The target is the mycothiol-dependent maleylpyruvate isomerase metal-binding domain-containing protein from Nocardioides.

Target sequence: MTHDAVTTLSAALDQAGELLAVVQTDHLDLPTPCDGWTVRDLGNHLAASPGRFLAMAHGESVDWNAPSDIPPSRWAVQFRADAAALLAHWESQPDDRAGGADFTTAELAVHAWDLAQAVDPGRALDPVVAERALAAMRQGLTPENRVGVFAPEVEVADDASVHDRLAAWAGRDPR

Starting minibinder sequence: MQSLANIVLVELVDKDGKPLFFFLPQKVIDQDSEEADKKILKLFRSLLKDNGDTDKKDIKRLEKDVFKIVKEERAKR

A model of the two together, with the target as the first chain:
Amino acid sequence: MTHDAVTTLSAALDQAGELLAVVQTDHLDLPTPCDGWTVRDLGNHLAASPGRFLAMAHGESVDWNAPSDIPPSRWAVQFRADAAALLAHWESQPDDRAGGADFTTAELAVHAWDLAQAVDPGRALDPVVAERALAAMRQGLTPENRVGVFAPEVEVADDASVHDRLAAWAGRDPR
Amino acid sequence: MQSLANIVLVELVDKDGKPLFFFLPQKVIDQDSEEADKKILKLFRSLLKDNGDTDKKDIKRLEKDVFKIVKEERAKR
């Protein structure tokens, strides 16, 4: 069964995979907007994420803090293979179980923005992905339960793009 | 690090069948204490306030569902 959450997750996976594919060896030591992370750190985390989300969907424990052993040369191919499996999982779920897909979309969208800023700042990101990610984060996180997860929300202009609003909501400075 | 990776998604369904999503830090779930349970309840009530009107009977039911899920997460270790 296909629905807006799964369609948007598919787009989020595609854009993150494309960004991983453009990472070059000379990018790896560049800083990212994800505080304290280089492109090496972010790519390692992001490349492993679809497999980890699938494991979580199956009820398995996942140590998100453990580094993956996926070398940078394999990030995009591993991400895309695991993304296909993750998408198939969500396609098989009833429509009333969309929260896990939207949670995954939100994590992917924030990190796609982080990676793009570092390695491909001119890249056009998908505004539908950003809109859905922001809505999911606003529903699931309040000023109280975001403490320790994200830095405080950054103020943006009233006419800021959805991408700037998402990044700022996640504690990044989009300016 | 600023990501959702250390968050547990608690997915609930209200009396009308609408999904509600509640994000809990894994660290709070892992504490498994009366103080941690009070913090979870406070965070959940804050979420309900921000997401609009909820019937008092439905609030109590949703709170029970939250702790059912928390108990299940704690059993995973």

All structures and binding effects described here are computed predictions, not measurements.

## Variant 1: M1V

The binder's N-terminal M1 rests against target W37. With valine there, the variant ranks about the same, and the parent sequence is kept. V1 still reaches W37, so a shorter hydrophobic side chain seems sufficient.

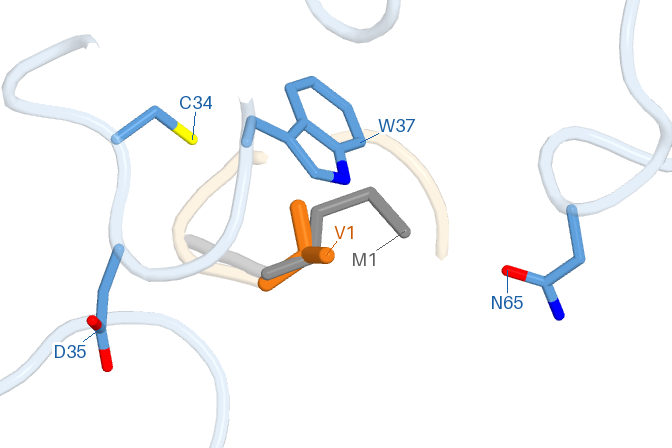
M1V beside target C34, D35, W37 and N65, with the old side chain gray, the new one orange and target residues blue. Dashes in these pictures mark polar contacts in a single prediction; only those that persist from model to model count as bonds in the text.

## Variant 2: S3Q

S3, in the binder's N-terminal loop, only grazes target H45, E107, H111, V149 and F150. Glutamine is predicted to diminish binding and is dropped. The variant cannot be placed reliably on the target, so crowding by the longer side chain is only a guess.

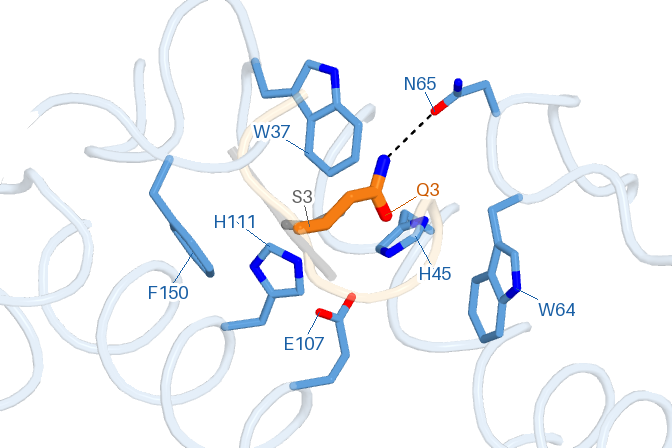
S3Q among target H45, E107, H111 and F150.

## Variant 3: I7Y

On the binder's first strand, I7 contacts target F103 and V149. The tyrosine variant outperforms the parent sequence by a wide margin in silico and replaces it.

Y7 keeps both contacts, adds target L141, N145 and F150, and hydrogen-bonds to the N145 backbone. The ring probably fills hydrophobic space that isoleucine leaves open, while its hydroxyl finds a polar partner. Nearby, binder Q2 and S3 gain hydrogen bonds to the target's A151 backbone and H45, respectively, and binder L4 reaches target M137.

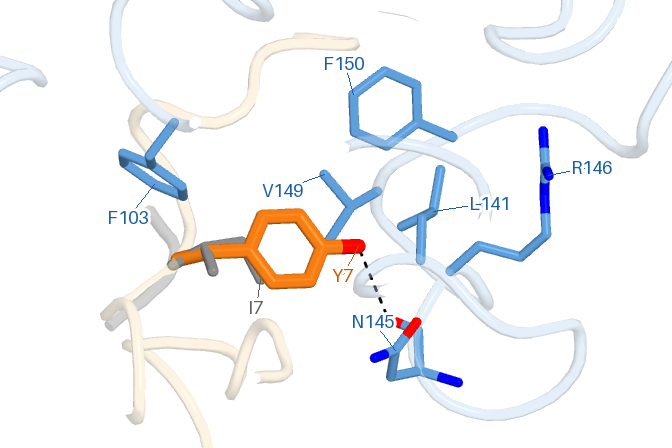
I7Y with target F103, L141, N145, V149 and F150.

## Variant 4: E11F

Further along that strand, E11 lies against target G99 and hydrogen-bonds to its backbone. Phenylalanine leaves predicted binding essentially unchanged and is not adopted. F11 touches G99 without the hydrogen bond, which may be dispensable or offset by new contacts from binder F21 and L47.

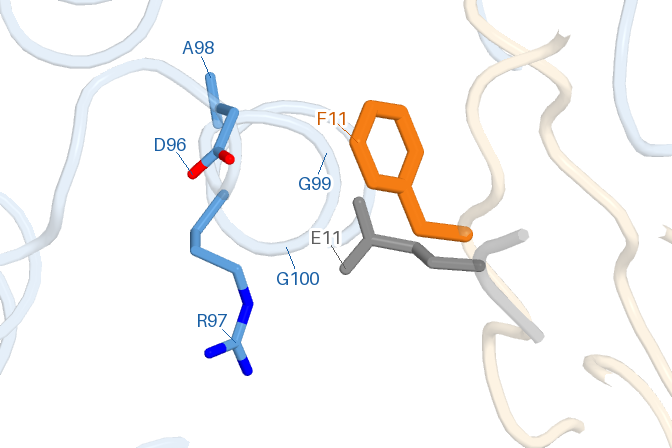
E11F next to target R97, G99 and G100.

## Variant 5: F21T

F21, on the binder's second strand, covers target A136, Q139 and G140. Threonine ranks level with it, so the parent sequence stands. T21 exchanges that packing for a hydrogen bond to Q139, suggesting that this position can do without a ring.

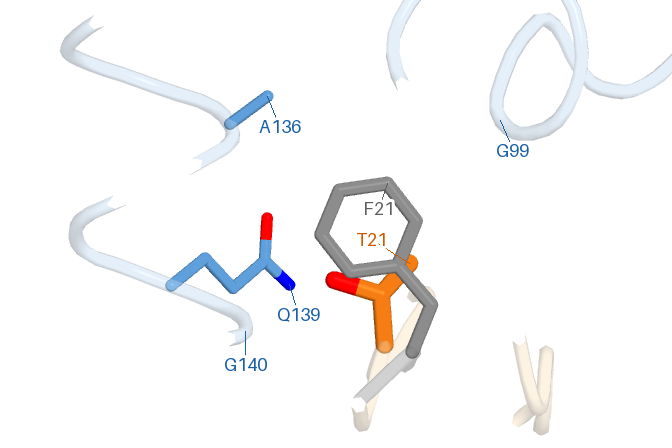
F21T with target G99, A136, Q139 and G140.

## Variant 6: A5L

The binder's loop residue A5 sits against target W64. The leucine variant underperforms in silico and is set aside. L5 keeps W64 and adds target H45 and F53, so the contacts alone do not explain the loss. Its bulk may strain the way the loop is seated.

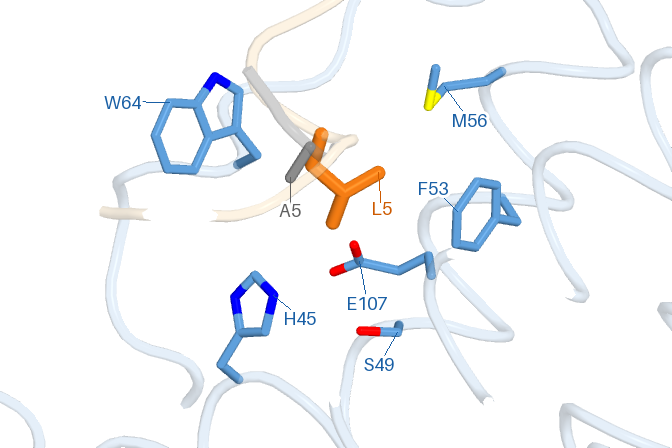
A5L near target H45, F53 and W64.

## Variant 7: M1P

In the current parent sequence, M1 touches target D35 and W37. Substituting proline makes no appreciable difference to the ranking, and methionine stays. P1 meets target C34 and W37, while binder S3 gains a hydrogen bond to target H111. As with valine, preserving the W37 contact may be enough.

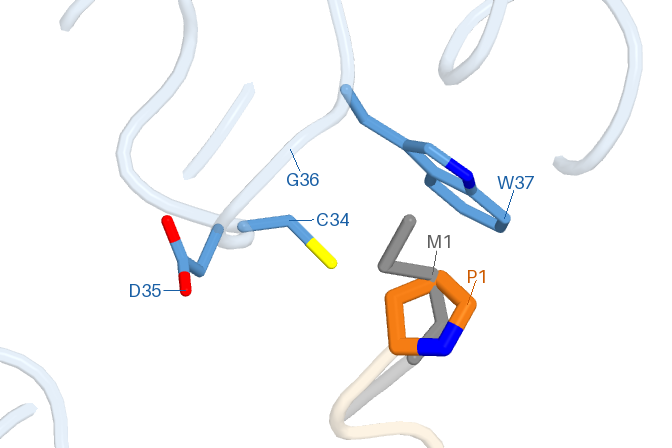
M1P beside target C34, D35, G36 and W37.

## Variant 8: A5G and F23K

Binder A5 contacts target W64. F23, on the second strand, nestles among target F103, M137, G140 and L141, with its backbone hydrogen-bonded to G140 and N145. The double substitution is predicted to bind far worse and is discarded.

No dependable bound arrangement emerges. Lysine would bring charge into a hydrophobic patch, and glycine could loosen the loop, but their effects cannot be separated.

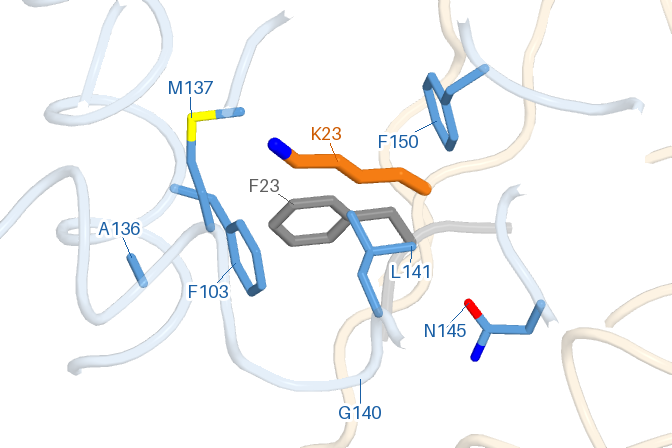
F23K among target F103, M137, G140, L141 and N145.

## Variant 9: D50H

D50, on the binder's second helix, lies close to target E144, another negative charge. Histidine is predicted to boost binding and joins I7Y in the parent sequence.

H50 hydrogen-bonds to the target's R138 backbone and leans on T142 and W169. Binder N51 also engages target Q139, although binder S46 loses its hydrogen bond to E144. The gain plausibly combines relief of charge repulsion with new packing.

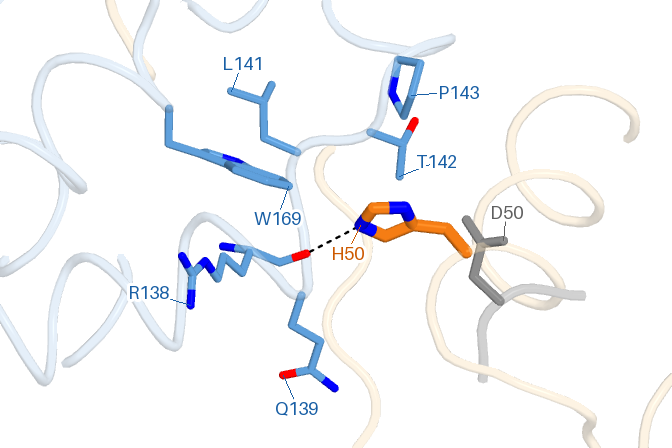
D50H with target R138, Q139, T142 and W169.

## Variant 10: F21N and L47F

Binder F21 now contacts target G99 and Q139, while L47, on the second helix, touches target G140 and T142. This variant ranks better, and both substitutions are carried forward.

N21 hydrogen-bonds through its backbone to Q139, and F47 lies across Q139 and T142. Binder E11 also gains contacts with target G99 and G100. Since F21T is neutral, the larger side chain at 47 is a tempting explanation, but neither substitution is tested alone.

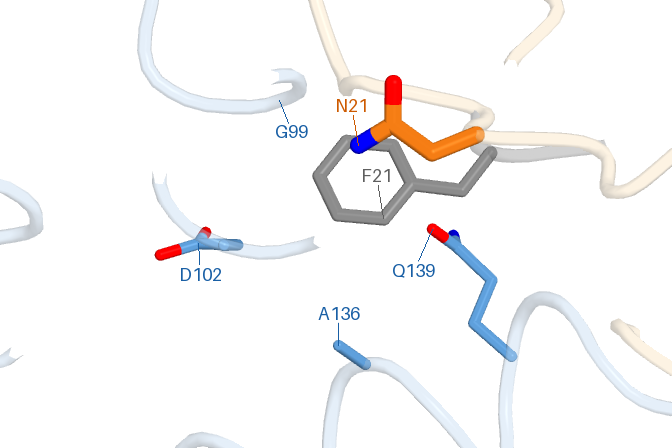
F21N near target G99, D102, A136 and Q139.

## Variant 11: L9I and F23R

L9, on the binder's first strand, touches target G99 and F103, and binder F23 occupies the patch formed by F103, M137, G140 and L141. Together these substitutions are predicted to diminish binding sharply, and neither is kept.

I9 retains only F103. R23 hydrogen-bonds to the target's A136 backbone but loses M137 and L141, and a new salt bridge from binder E11 to target R97 does not rescue the variant. Both variants with a positive charge at 23 fare badly, pointing to a hydrophobic preference, though each carries a second substitution.

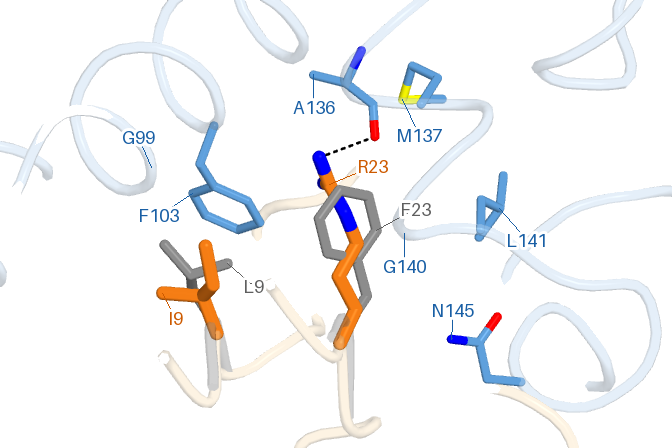
F23R and L9I with target G99, F103, A136, M137 and L141.

## Variant 12: Q2N

Binder Q2 lies against target F150 and A151, hydrogen-bonding to the A151 backbone and, through its own backbone, to target R172. Asparagine performs comparably in silico, so glutamine remains. N2 preserves both bonds and the F150 contact, and a new backbone bond to target V149 may make up for lost packing on A151.

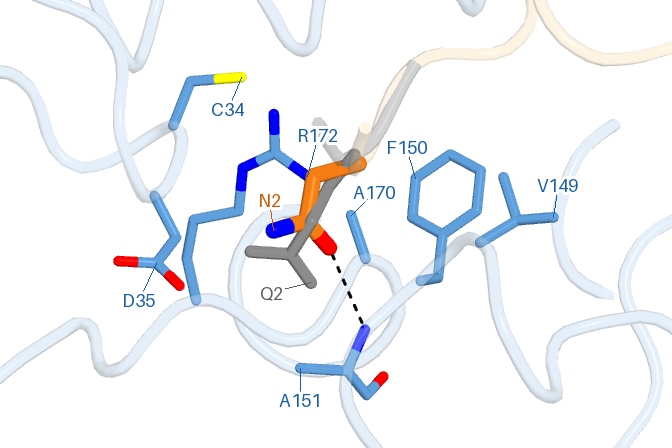
Q2N beside target V149, F150, A151 and R172.

## Variant 13: M1P

Proline is tried again in the updated parent sequence, where M1 touches only target W37. The ranking hardly moves, and the substitution is left out. P1 again contacts target C34 and W37, consistent with a tolerant terminus.

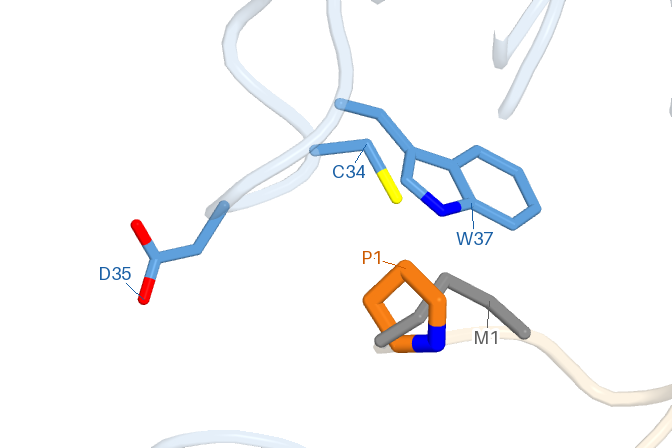
M1P with target C34, D35 and W37.

## Variant 14: Q2T

Threonine replaces binder Q2, whose target partners are F150, A151 and R172. The variant is predicted to bind about as well as the parent sequence, which is retained. T2 loses A151 but keeps F150 and the backbone bond to R172, adding a side-chain bond to that arginine in what looks like an even trade.

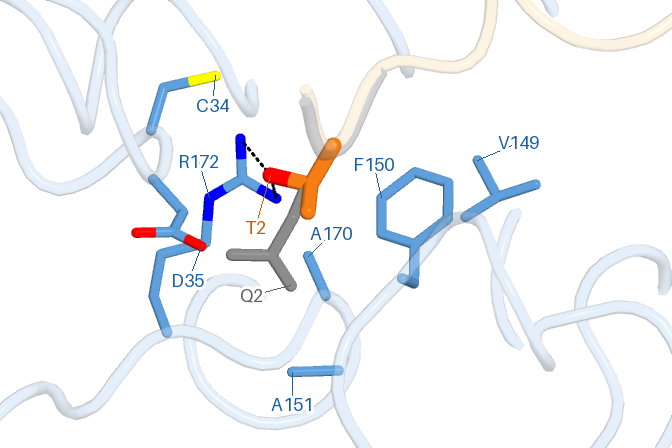
Q2T near target F150, A151 and R172.

## Variant 15: S46N

S46, on the binder's second helix, rests against target E144. Asparagine is neutral in silico and is not taken forward. N46 makes the same contact, so either small polar residue appears to serve.

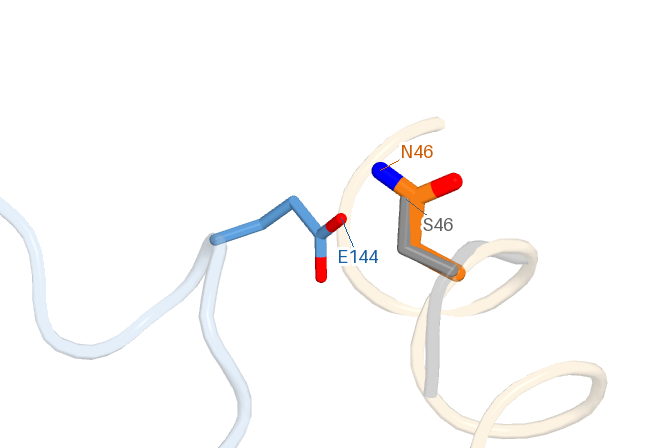
S46N next to target E144.

## Variant 16: E11K

Binder E11 touches target G99 and hydrogen-bonds to the backbones of G99 and G100. The charge reversal ranks about the same, leaving the parent sequence unchanged. K11 only brushes target R97 and G100, and binder L9 loses G99. Taken with E11F, this suggests that the glutamate's hydrogen bonds contribute little.

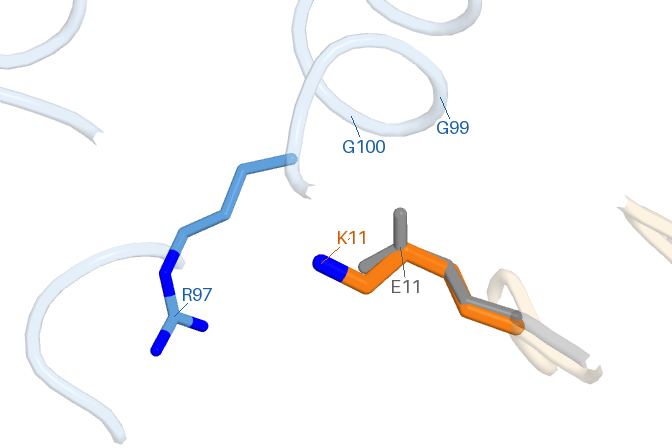
E11K with target R97, G99 and G100.

## The resulting design

The best design overall is variant 10, which carries I7Y, F21N, L47F and D50H and is predicted to bind far better than the start.

Final sequence: MQSLANYVLVELVDKDGKPLNFFLPQKVIDQDSEEADKKILKLFRSFLKHNGDTDKKDIKRLEKDVFKIVKEERAKR

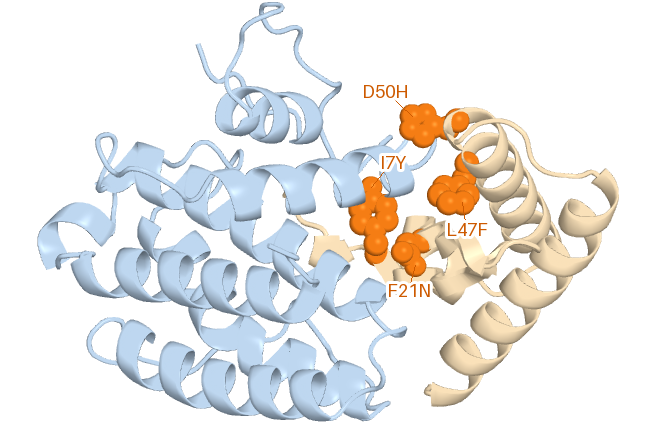
The whole final complex, with the target pale blue, the binder pale orange and side chains that differ from the start as orange spheres.

## What this target wants

The predictions favor hydrophobic coverage of the target surface around F103, M137, L141 and F150, supplied by binder L4, Y7, L9 and F23. Tyrosine at 7, combining aromatic packing with a hydrogen bond, gives the clearest single gain. Phenylalanine looks worth preserving at 23, while the case for L4 rests on its modelled contacts alone.

On the binder's second helix, they favor histidine over aspartate at 50, near target T142, E144 and W169. They also favor phenylalanine at 47 paired with asparagine at strand position 21, both beside target Q139. Binder positions 1, 2, 11 and 46 accept the substitutions tried without predicted benefit.

In the binder's N-terminal loop, the small S3 and A5 are preferred to the larger residues tested. The changes to avoid are added bulk at those two positions, a negative charge at 50 and, probably, a positive charge at 23.